# Shaping a minibinder against a Bacteroidota N-acetyltransferase

The binder covers a stretch of this N-acetyltransferase where strands, loops and helices meet, exposing leucines, a phenylalanine and several tyrosines. The starting design, a 78-residue minibinder, lays its third helix across that surface, with its second and fourth helices at the edges. Every structure and outcome here is computed, and nothing has been measured.

The target sequence: MVRLRALEKTDLDFLYQLENDQSLWEVSETQAPFSHETLRSYLENAHLDIYEARQLRFVITYKDKAVGCIDLYDYNPKNNRASIGIALMDSFRGKGIAHSALQQLCNYAFSYLNIHQLIAYIPQDNLPSQKLFKNIGFLCIATLKDWLFFEGKYKNVLMYQYLKT

The starting binder: SVSELAREYSNTDDKKKAKAIKKEIKKEFKELLKESDDFPLALPVFFIMSWIRSGEATKNRDRFSELVDKFEEVIAKQ

Predicted structure:
């Protein structure tokens, strides 16, 4: 059973593992592992101030275990759009967990919050994420050339869009 | 109620009054989320605060009111 919940102070070790997963370093701006103290400070501030946050992060749980995060960010009320991102720990990929989490957030945003569109930025070499978002209902609408700089190379990012209607 | 405060905020042109109402809204949301910060409740709270922070709540009152209506539906299910 896949559920979404708010971040909790007890998620420190989980976030440490997730932020330092090798497969996430490519799409992250992190060049080195974050310290526990940096993540602890983040948890204390982000957990307590949703009212000033520019993003909202949920923990994805599977069988009551924290296995990933799903984020909504760059929400623009005037233009009624937001960006969405998802990350799972490597050992929990390929089990339909990300699909379930993404479907729940998208359905809620479209049906209850009347958002007009959601945007995802997916590295061109991340074929599993491309398939995931396409299966949900996103369409690739642009290639952002040289969007990411990682390990001495520029990489393209695909812009995926899920329009309401 | 927090919904009444949100609508009052969107209709208030006085910056000092608006700031006071926003502070009360934050207080009410904080109390609400202490009992449950589940995904269905936390997300509309985030949207409402984003509308307020961006200034869009006062610029597009009818659309903001629709968002508040959806929030009311969510809390009625709690």
């Amino acid at each position: 059973m896949v559920r979404l919940r708010a971040l909790e102070k007890t998620d420190l070790d989980f976030l440490y593992q997730l932020e330092n997963d090798q497969s996430l370093w490519e799409v992250s701006e992190t060049q080195a592992p974050f310290s526990h103290e940096t993540l602890r400070s983040y948890l204390e501030n982000a957990h307590l101030d949703i009212y000033e946050a520019r993003q909202l992060r949920f923990v994805i749980t599977y069988k009551d275990k924290a296995v990933g995060c799903i984020d909504l960010y760059d929400y623009n009320p005037k233009n009624n759009r937001a960006s969405i991102g998802i990350a799972l720990m490597d050992s929990f990929r390929g089990k339909g967990i990300a699909h379930s989490a993404l479907q729940q957030l998208c359905n809620y945003a479209f049906s209850y919050l009347n958002i007009h569109q959601l945007i995802a930025y997916i590295p061109q070499d991340n074929l599993p994420s491309q398939k995931l978002f396409k299966n949900i209902g996103f369409l690739c609408i642009a290639t952002l050339k040289d969007w990411l700089f990682f390990e001495g190379k520029y990489k393209n990012v695909l812009m995926y869009q899920y329009l309401k209607t | 109620s927090v919904s009444e405060l949100a609508r009052e905020y969107s209709n208030t042109d006085d910056k000092k009054k608006a700031k006071a109402i926003k502070k009360e809204i934050k207080k009410e949301f904080k109390e609400l989320l202490k009992e449950s910060d589940d995904f269905p409740l936390a997300l509309p709270v985030f949207f409402i605060m984003s509308w307020i922070r961006s200034g869009e709540a006062t610029k597009n009152r009818d659309r903001f009111s629709e968002l508040v209506d959806k929030f009311e539906e969510v809390i009625a299910k709690q």

Each mutant is built on the best design so far, called the current lead, and is compared with it. Edits always refer to binder positions.

## Helix 3 and its surroundings

Would D37N, F47Q and W51F together strengthen the binder's grip? No, the predicted grip weakens. The binder's F47 lies against target L72, Y75, L113 and I115. Glutamine there forms hydrogen bonds but leaves L72 and I115, probably a poor trade in so oily a spot. The binder's F51 lacks the ring NH of tryptophan and loses the hydrogen bond to target Y75, while N37 gains one to target E8.

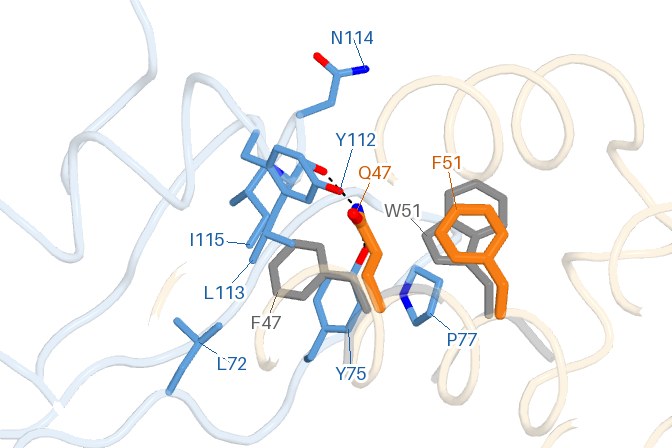
F47Q and W51F near target L72, Y75, P77, L113 and I115, with old side chains in gray, new ones in orange and target residues in blue. In every panel, a dashed line is a polar contact in that particular model; a bond that most other predictions lack is treated as absent in the text.

After P40Y and V45Y, does binding go down? Yes, it is predicted to fall. The binder's P40 rests on target Y108 and shares a backbone hydrogen bond with it, whereas tyrosine only grazes that ring. The binder's Y45 reaches target L48, but its neighbours F29 and K30 stop packing on target Y51, perhaps crowded out by the larger side chain.

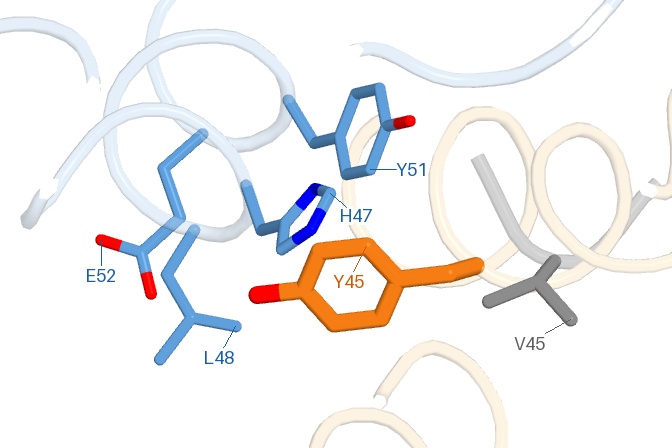
V45Y beside target H47, L48, Y51 and E52.

Do K26Q and E56A make the binder stick better? No, modelled binding gets worse. Uncharged glutamine cannot keep the salt bridge from binder K26 to target E52. Alanine is too short to cover target P77 and K78 as the binder's E56 does. Either loss could matter.

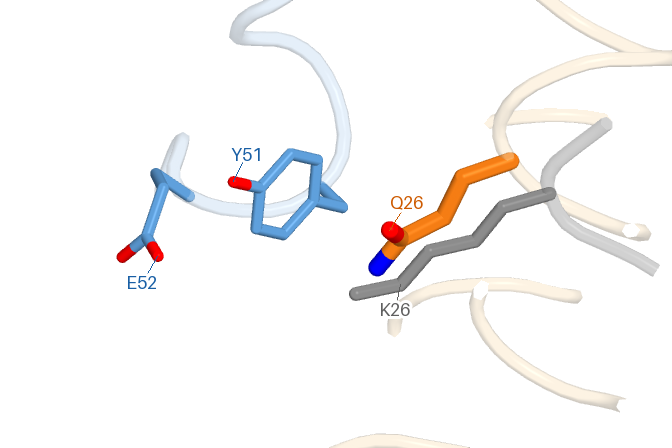
K26Q next to target Y51 and E52.

## The central hydrophobic patch and its flanks

What consequence do F47W and E56Y have for binding? It is predicted to become much weaker. This mutant cannot be placed reliably on the target, so its contacts are unknown. Tryptophan may be too bulky for the space between target L72, Y75, L113 and I115, but the tyrosine could also be responsible.

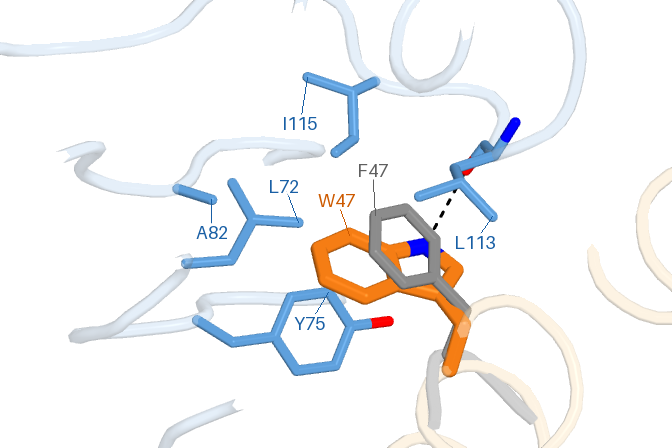
F47W among target L72, Y75, A82, L113 and I115.

Would K26R with F39L tighten the grip? No, the computed grip is weaker. Arginine preserves the salt bridge to target E52 but leaves target Y51. The binder's F39 spans target L4, F58, Q104, L105 and Y108, and leucine keeps only F58 and Y108, so thinner packing is a plausible cause.

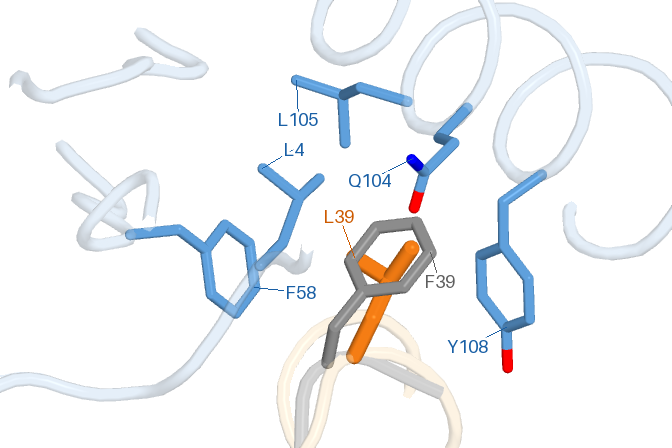
F39L facing target L4, F58, Q104, L105 and Y108.

Does binding drop after F29I and V74A? Yes, a drop is predicted, though the modelled complex is too uncertain to show why. In the current lead, the binder's F29 lies against target Y51, and its V74 only brushes target Y108. Both edits shrink hydrophobic side chains, which might disturb the binder's own packing as well as the interface.

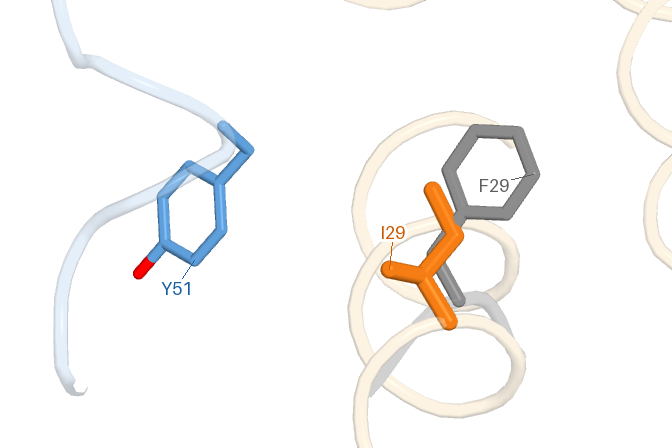
F29I beside target Y51.

Do F46W and F47M help the binder hold on? Yes, predicted binding improves greatly, and this mutant becomes the current lead. The binder's W46 keeps the phenylalanine's contacts with target R54, Q55, L56, L72 and Y75, extends to I50 and Y73, and forms a hydrogen bond to the backbone of target A53. Tryptophan offers both a broader ring and a hydrogen bond donor.

The binder's M47 gives up target L72 but stays on Y75, L113 and I115. Its flexible chain may make room for the larger neighbour, although the shares of the two edits cannot be separated.

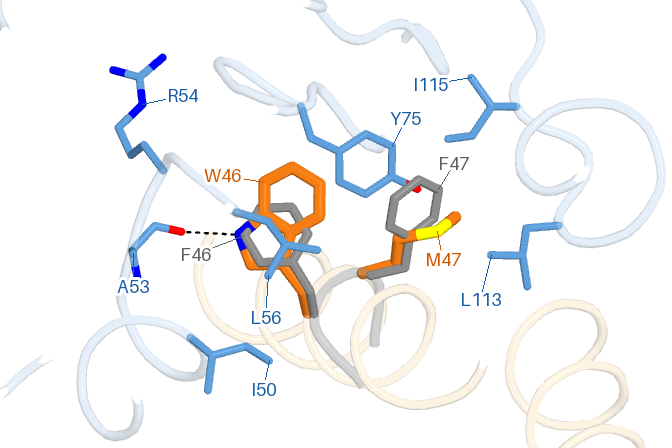
F46W and F47M against target I50, A53, R54, L56, Y75, L113 and I115.

## The start of helix 3 and the patch around target F58

What do F39I and E56W do to binding? They are predicted to weaken it. The binder's I39 holds target L4, F58 and L105 but misses Q104 and Y108. Its W56 touches target K78 but not P77, and it removes a negative charge from beside that lysine. A hydrogen bond from binder E73 to target Y112 also disappears.

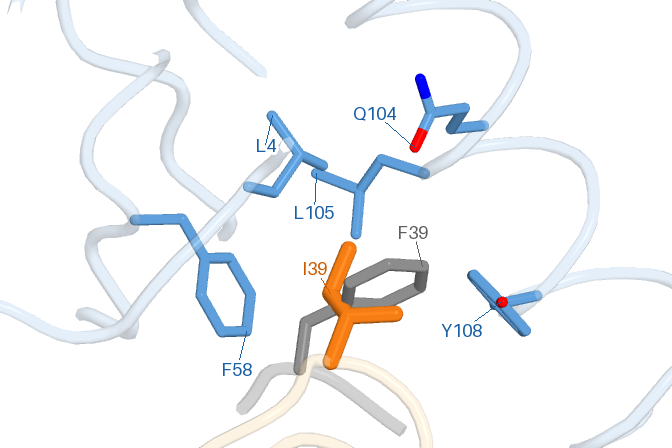
F39I near target L4, F58, Q104, L105 and Y108.

Would F39Y and V45W give a firmer grip? No, the expected grip is far weaker, and no trustworthy bound arrangement emerges. Tyrosine would bring a hydroxyl into the largely oily patch around target L4, F58 and L105, and tryptophan would add considerable bulk beside target Y51. Either might be disruptive, but there are no contacts to check.

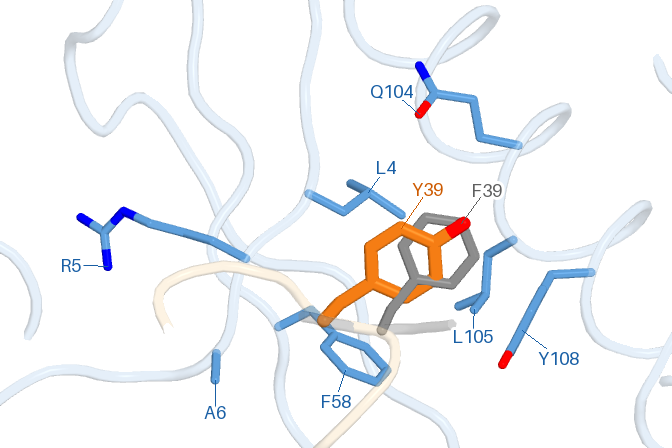
F39Y with target L4, F58, Q104, L105 and Y108.

Following F39I, P40L and P44V, does binding decline? No, it is predicted to rise instead, and all three edits pass into the current lead. Where proline meets only target Y108, the binder's L40 lies across Y108, Y112 and L113. Its V44 stays on target L113, and its I39 touches target L4, R5, F58 and Y108.

Replacing prolines also restores backbone NH groups, which may let helix 3 settle differently. F39I has now appeared in both a losing and a winning mutant, so the accompanying edits seem to matter.

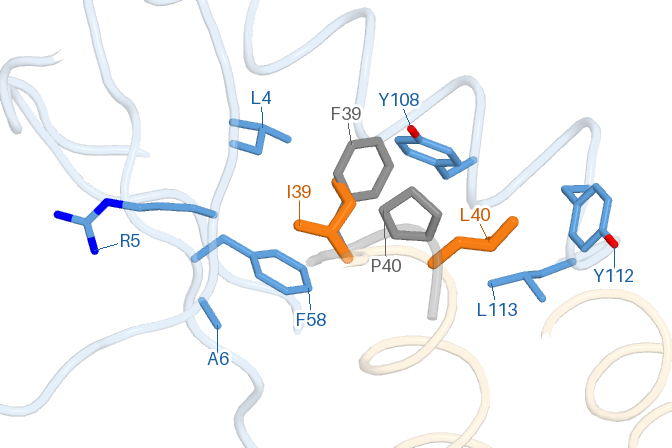
F39I and P40L against target L4, R5, F58, Y108, Y112 and L113.

Do I39L and W46F make the binder cling more tightly? No, computed binding worsens. The binder's L39 loses target R5. Its F46 still fills much of the pocket and picks up target A53 and Q55, but no longer reaches Y73. The result fits a preference for the larger ring, although the leucine may share the cost.

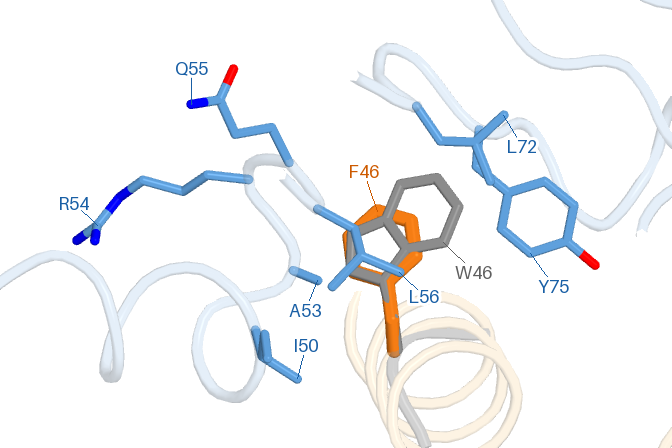
W46F among target I50, A53, R54, Q55, L56, L72 and Y75.

## The rim around target Y51

What follows from F29D, K30F and E56F? Predicted binding becomes much weaker. The binder's D29 still touches target Y51, but puts a charge where an aromatic ring was. Its F30 turns to target H47 and L48, giving up the lysine's packing and backbone hydrogen bond with Y51. Its F56 keeps target P77 and K78. A less suitable setting for target Y51 may explain part of the fall.

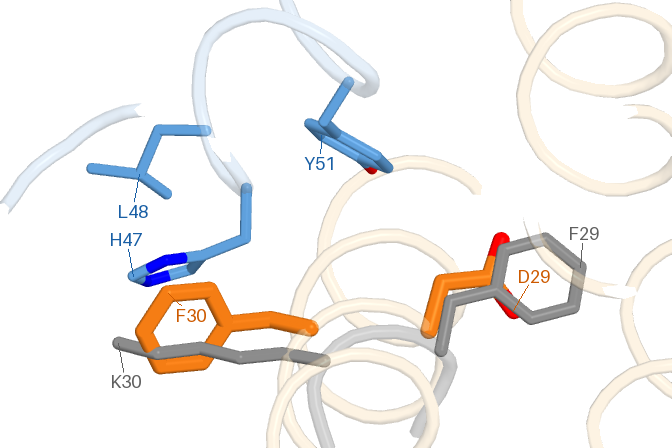
K30F and F29D around target H47, L48 and Y51.

Would L33Q and M49S strengthen the hold? No, modelled binding stays roughly where it was, and the edits are not kept. The binder's Q33 shifts from target Y51 to I50, while its S49 remains against Y51. These rim positions appear to tolerate polar side chains, at least as a pair.

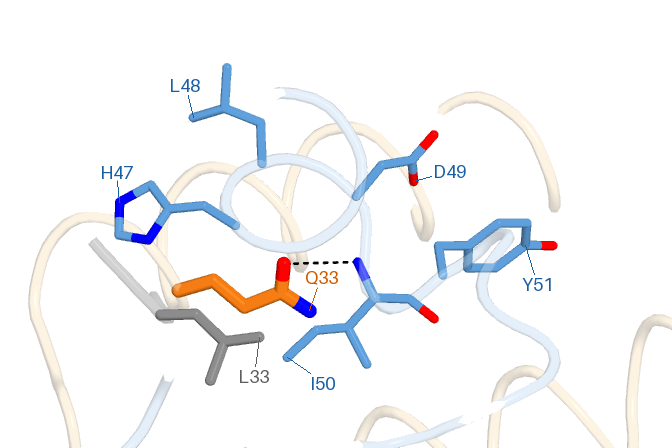
L33Q near target L48, D49, I50 and Y51.

With K26R and K30R, does binding go down? No, it is predicted to stay level, and the current lead is unchanged. The binder's R26 keeps the salt bridge to target E52 and adds packing on Y51. Its R30 keeps the backbone hydrogen bond to target Y51 but stops packing on H47 and Y51. Charge is conserved, and the gains and losses may cancel.

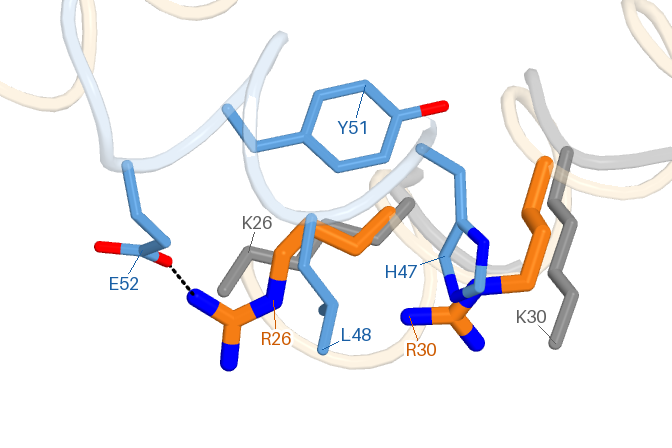
K30R and K26R beside target H47, L48, Y51 and E52.

## Along the sides of helix 3

Do L40M and E73I improve adhesion to the target? No, expected binding is about the same, so neither edit carries forward. Methionine covers target Y108, Y112 and L113 just as the binder's leucine does. The binder's I73 cannot form the glutamate's hydrogen bond to target Y112 and scarcely reaches it, which suggests that this bond is dispensable.

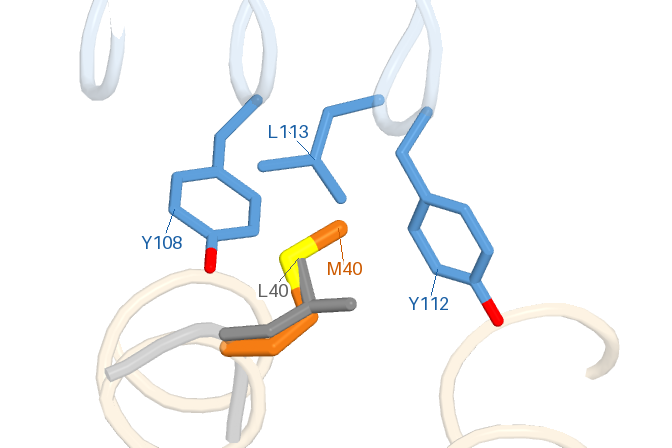
L40M against target Y108, Y112 and L113.

How do A42Y and V45I affect binding? It is predicted to become stronger, and this mutant takes over as the current lead. The binder's small A42 touches only target F58, whereas tyrosine also reaches A6 and I50, probably filling spare room. Its I45 stays on target Y51 with slightly more hydrophobic surface, and its W46 again forms the hydrogen bond to the backbone of target A53. The tyrosine makes the more visible change, but neither edit is tested alone.

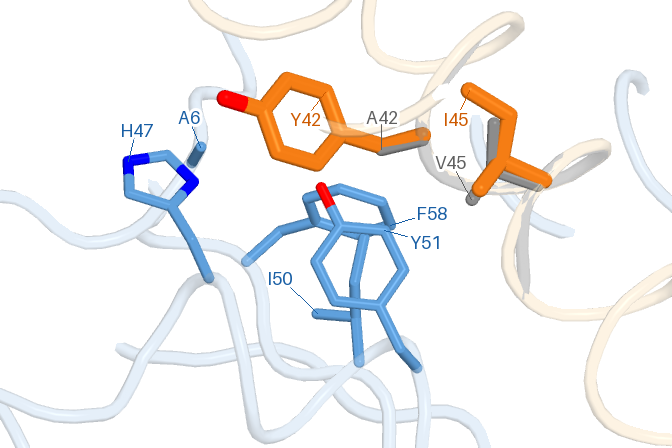
A42Y and V45I among target A6, H47, I50, Y51 and F58.

Would L33I and E56L reinforce the grip? No, the predicted grip loosens. The binder's I33 moves from target Y51 to I50, and its new leucine still lies on target P77 and K78. These contacts explain little, although losing the negative charge near K78 could contribute.

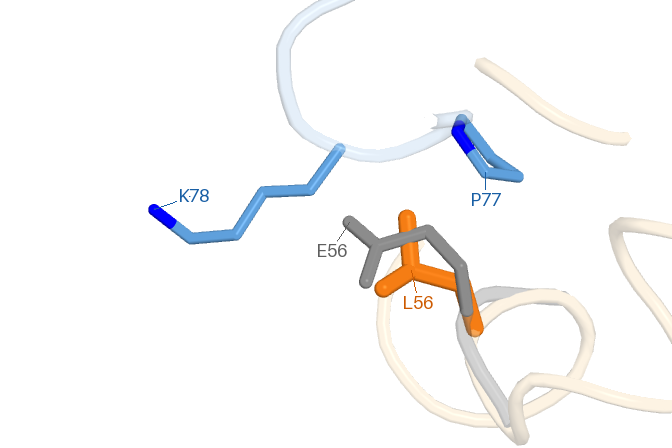
E56L next to target P77 and K78.

After I39V and V44I, does binding fall? No, computed binding holds level, and the edits are left behind. The binder's V39 loses target R5 but keeps L4, F58 and Y108, while its I44 rests on target L113 as valine does. Small changes in size seem acceptable for this pair.

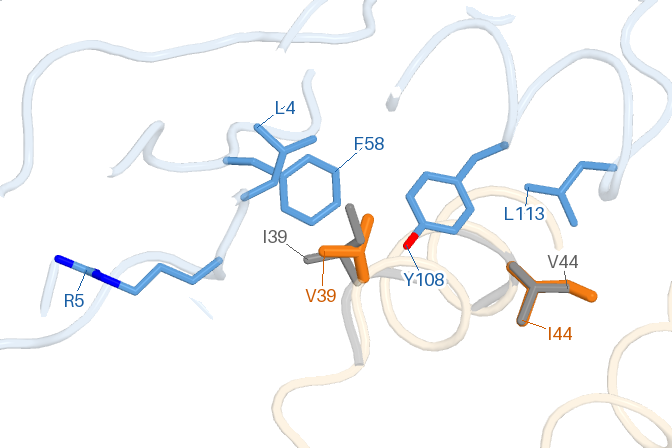
I39V and V44I facing target L4, R5, F58, Y108 and L113.

## The whole interface

The best design overall carries F39I, P40L, A42Y, P44V, V45I, F46W and F47M, all in helix 3. It is predicted to bind far better than the start, with a confidently modelled interface.

Its sequence: SVSELAREYSNTDDKKKAKAIKKEIKKEFKELLKESDDILLYLVIWMIMSWIRSGEATKNRDRFSELVDKFEEVIAKQ

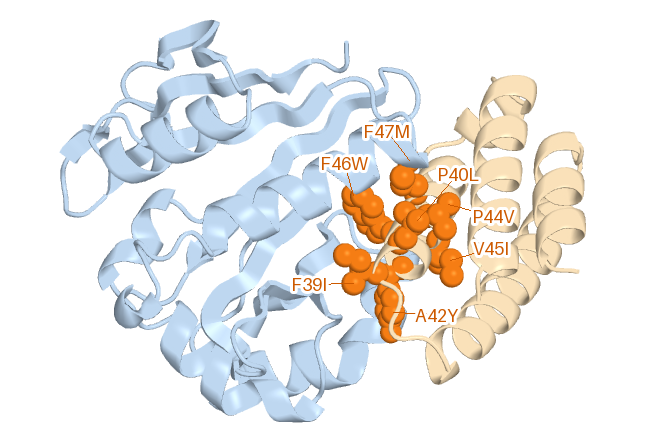
The final complex, with the target in pale blue, the binder in pale orange and side chains that differ from the start as orange spheres.

The predictions favor a continuous hydrophobic face on the binder's third helix. At its centre, they favor tryptophan at 46, reaching from target I50 to Y75, paired with methionine at 47 against target L113 and I115. Nearby, they favor leucine or methionine at binder position 40 over target Y108 and Y112, tyrosine at 42 beside target F58, and isoleucine or valine at 39 and 44 in combination with these neighbours.

At the edges, the favored designs keep a positive charge at binder position 26 for target E52, phenylalanine at 29 and a modest aliphatic side chain at 45 for target Y51, and tryptophan at 51 for its hydrogen bond to target Y75. They also keep glutamate at 56 near target K78, since every mutant that replaces it is predicted to bind worse.

Other changes to treat warily are aromatic bulk at binder position 45, glutamine or tryptophan at 47, and leucine or tyrosine at 39. Each appears only alongside other edits, so these cautions are inferences from computed combinations.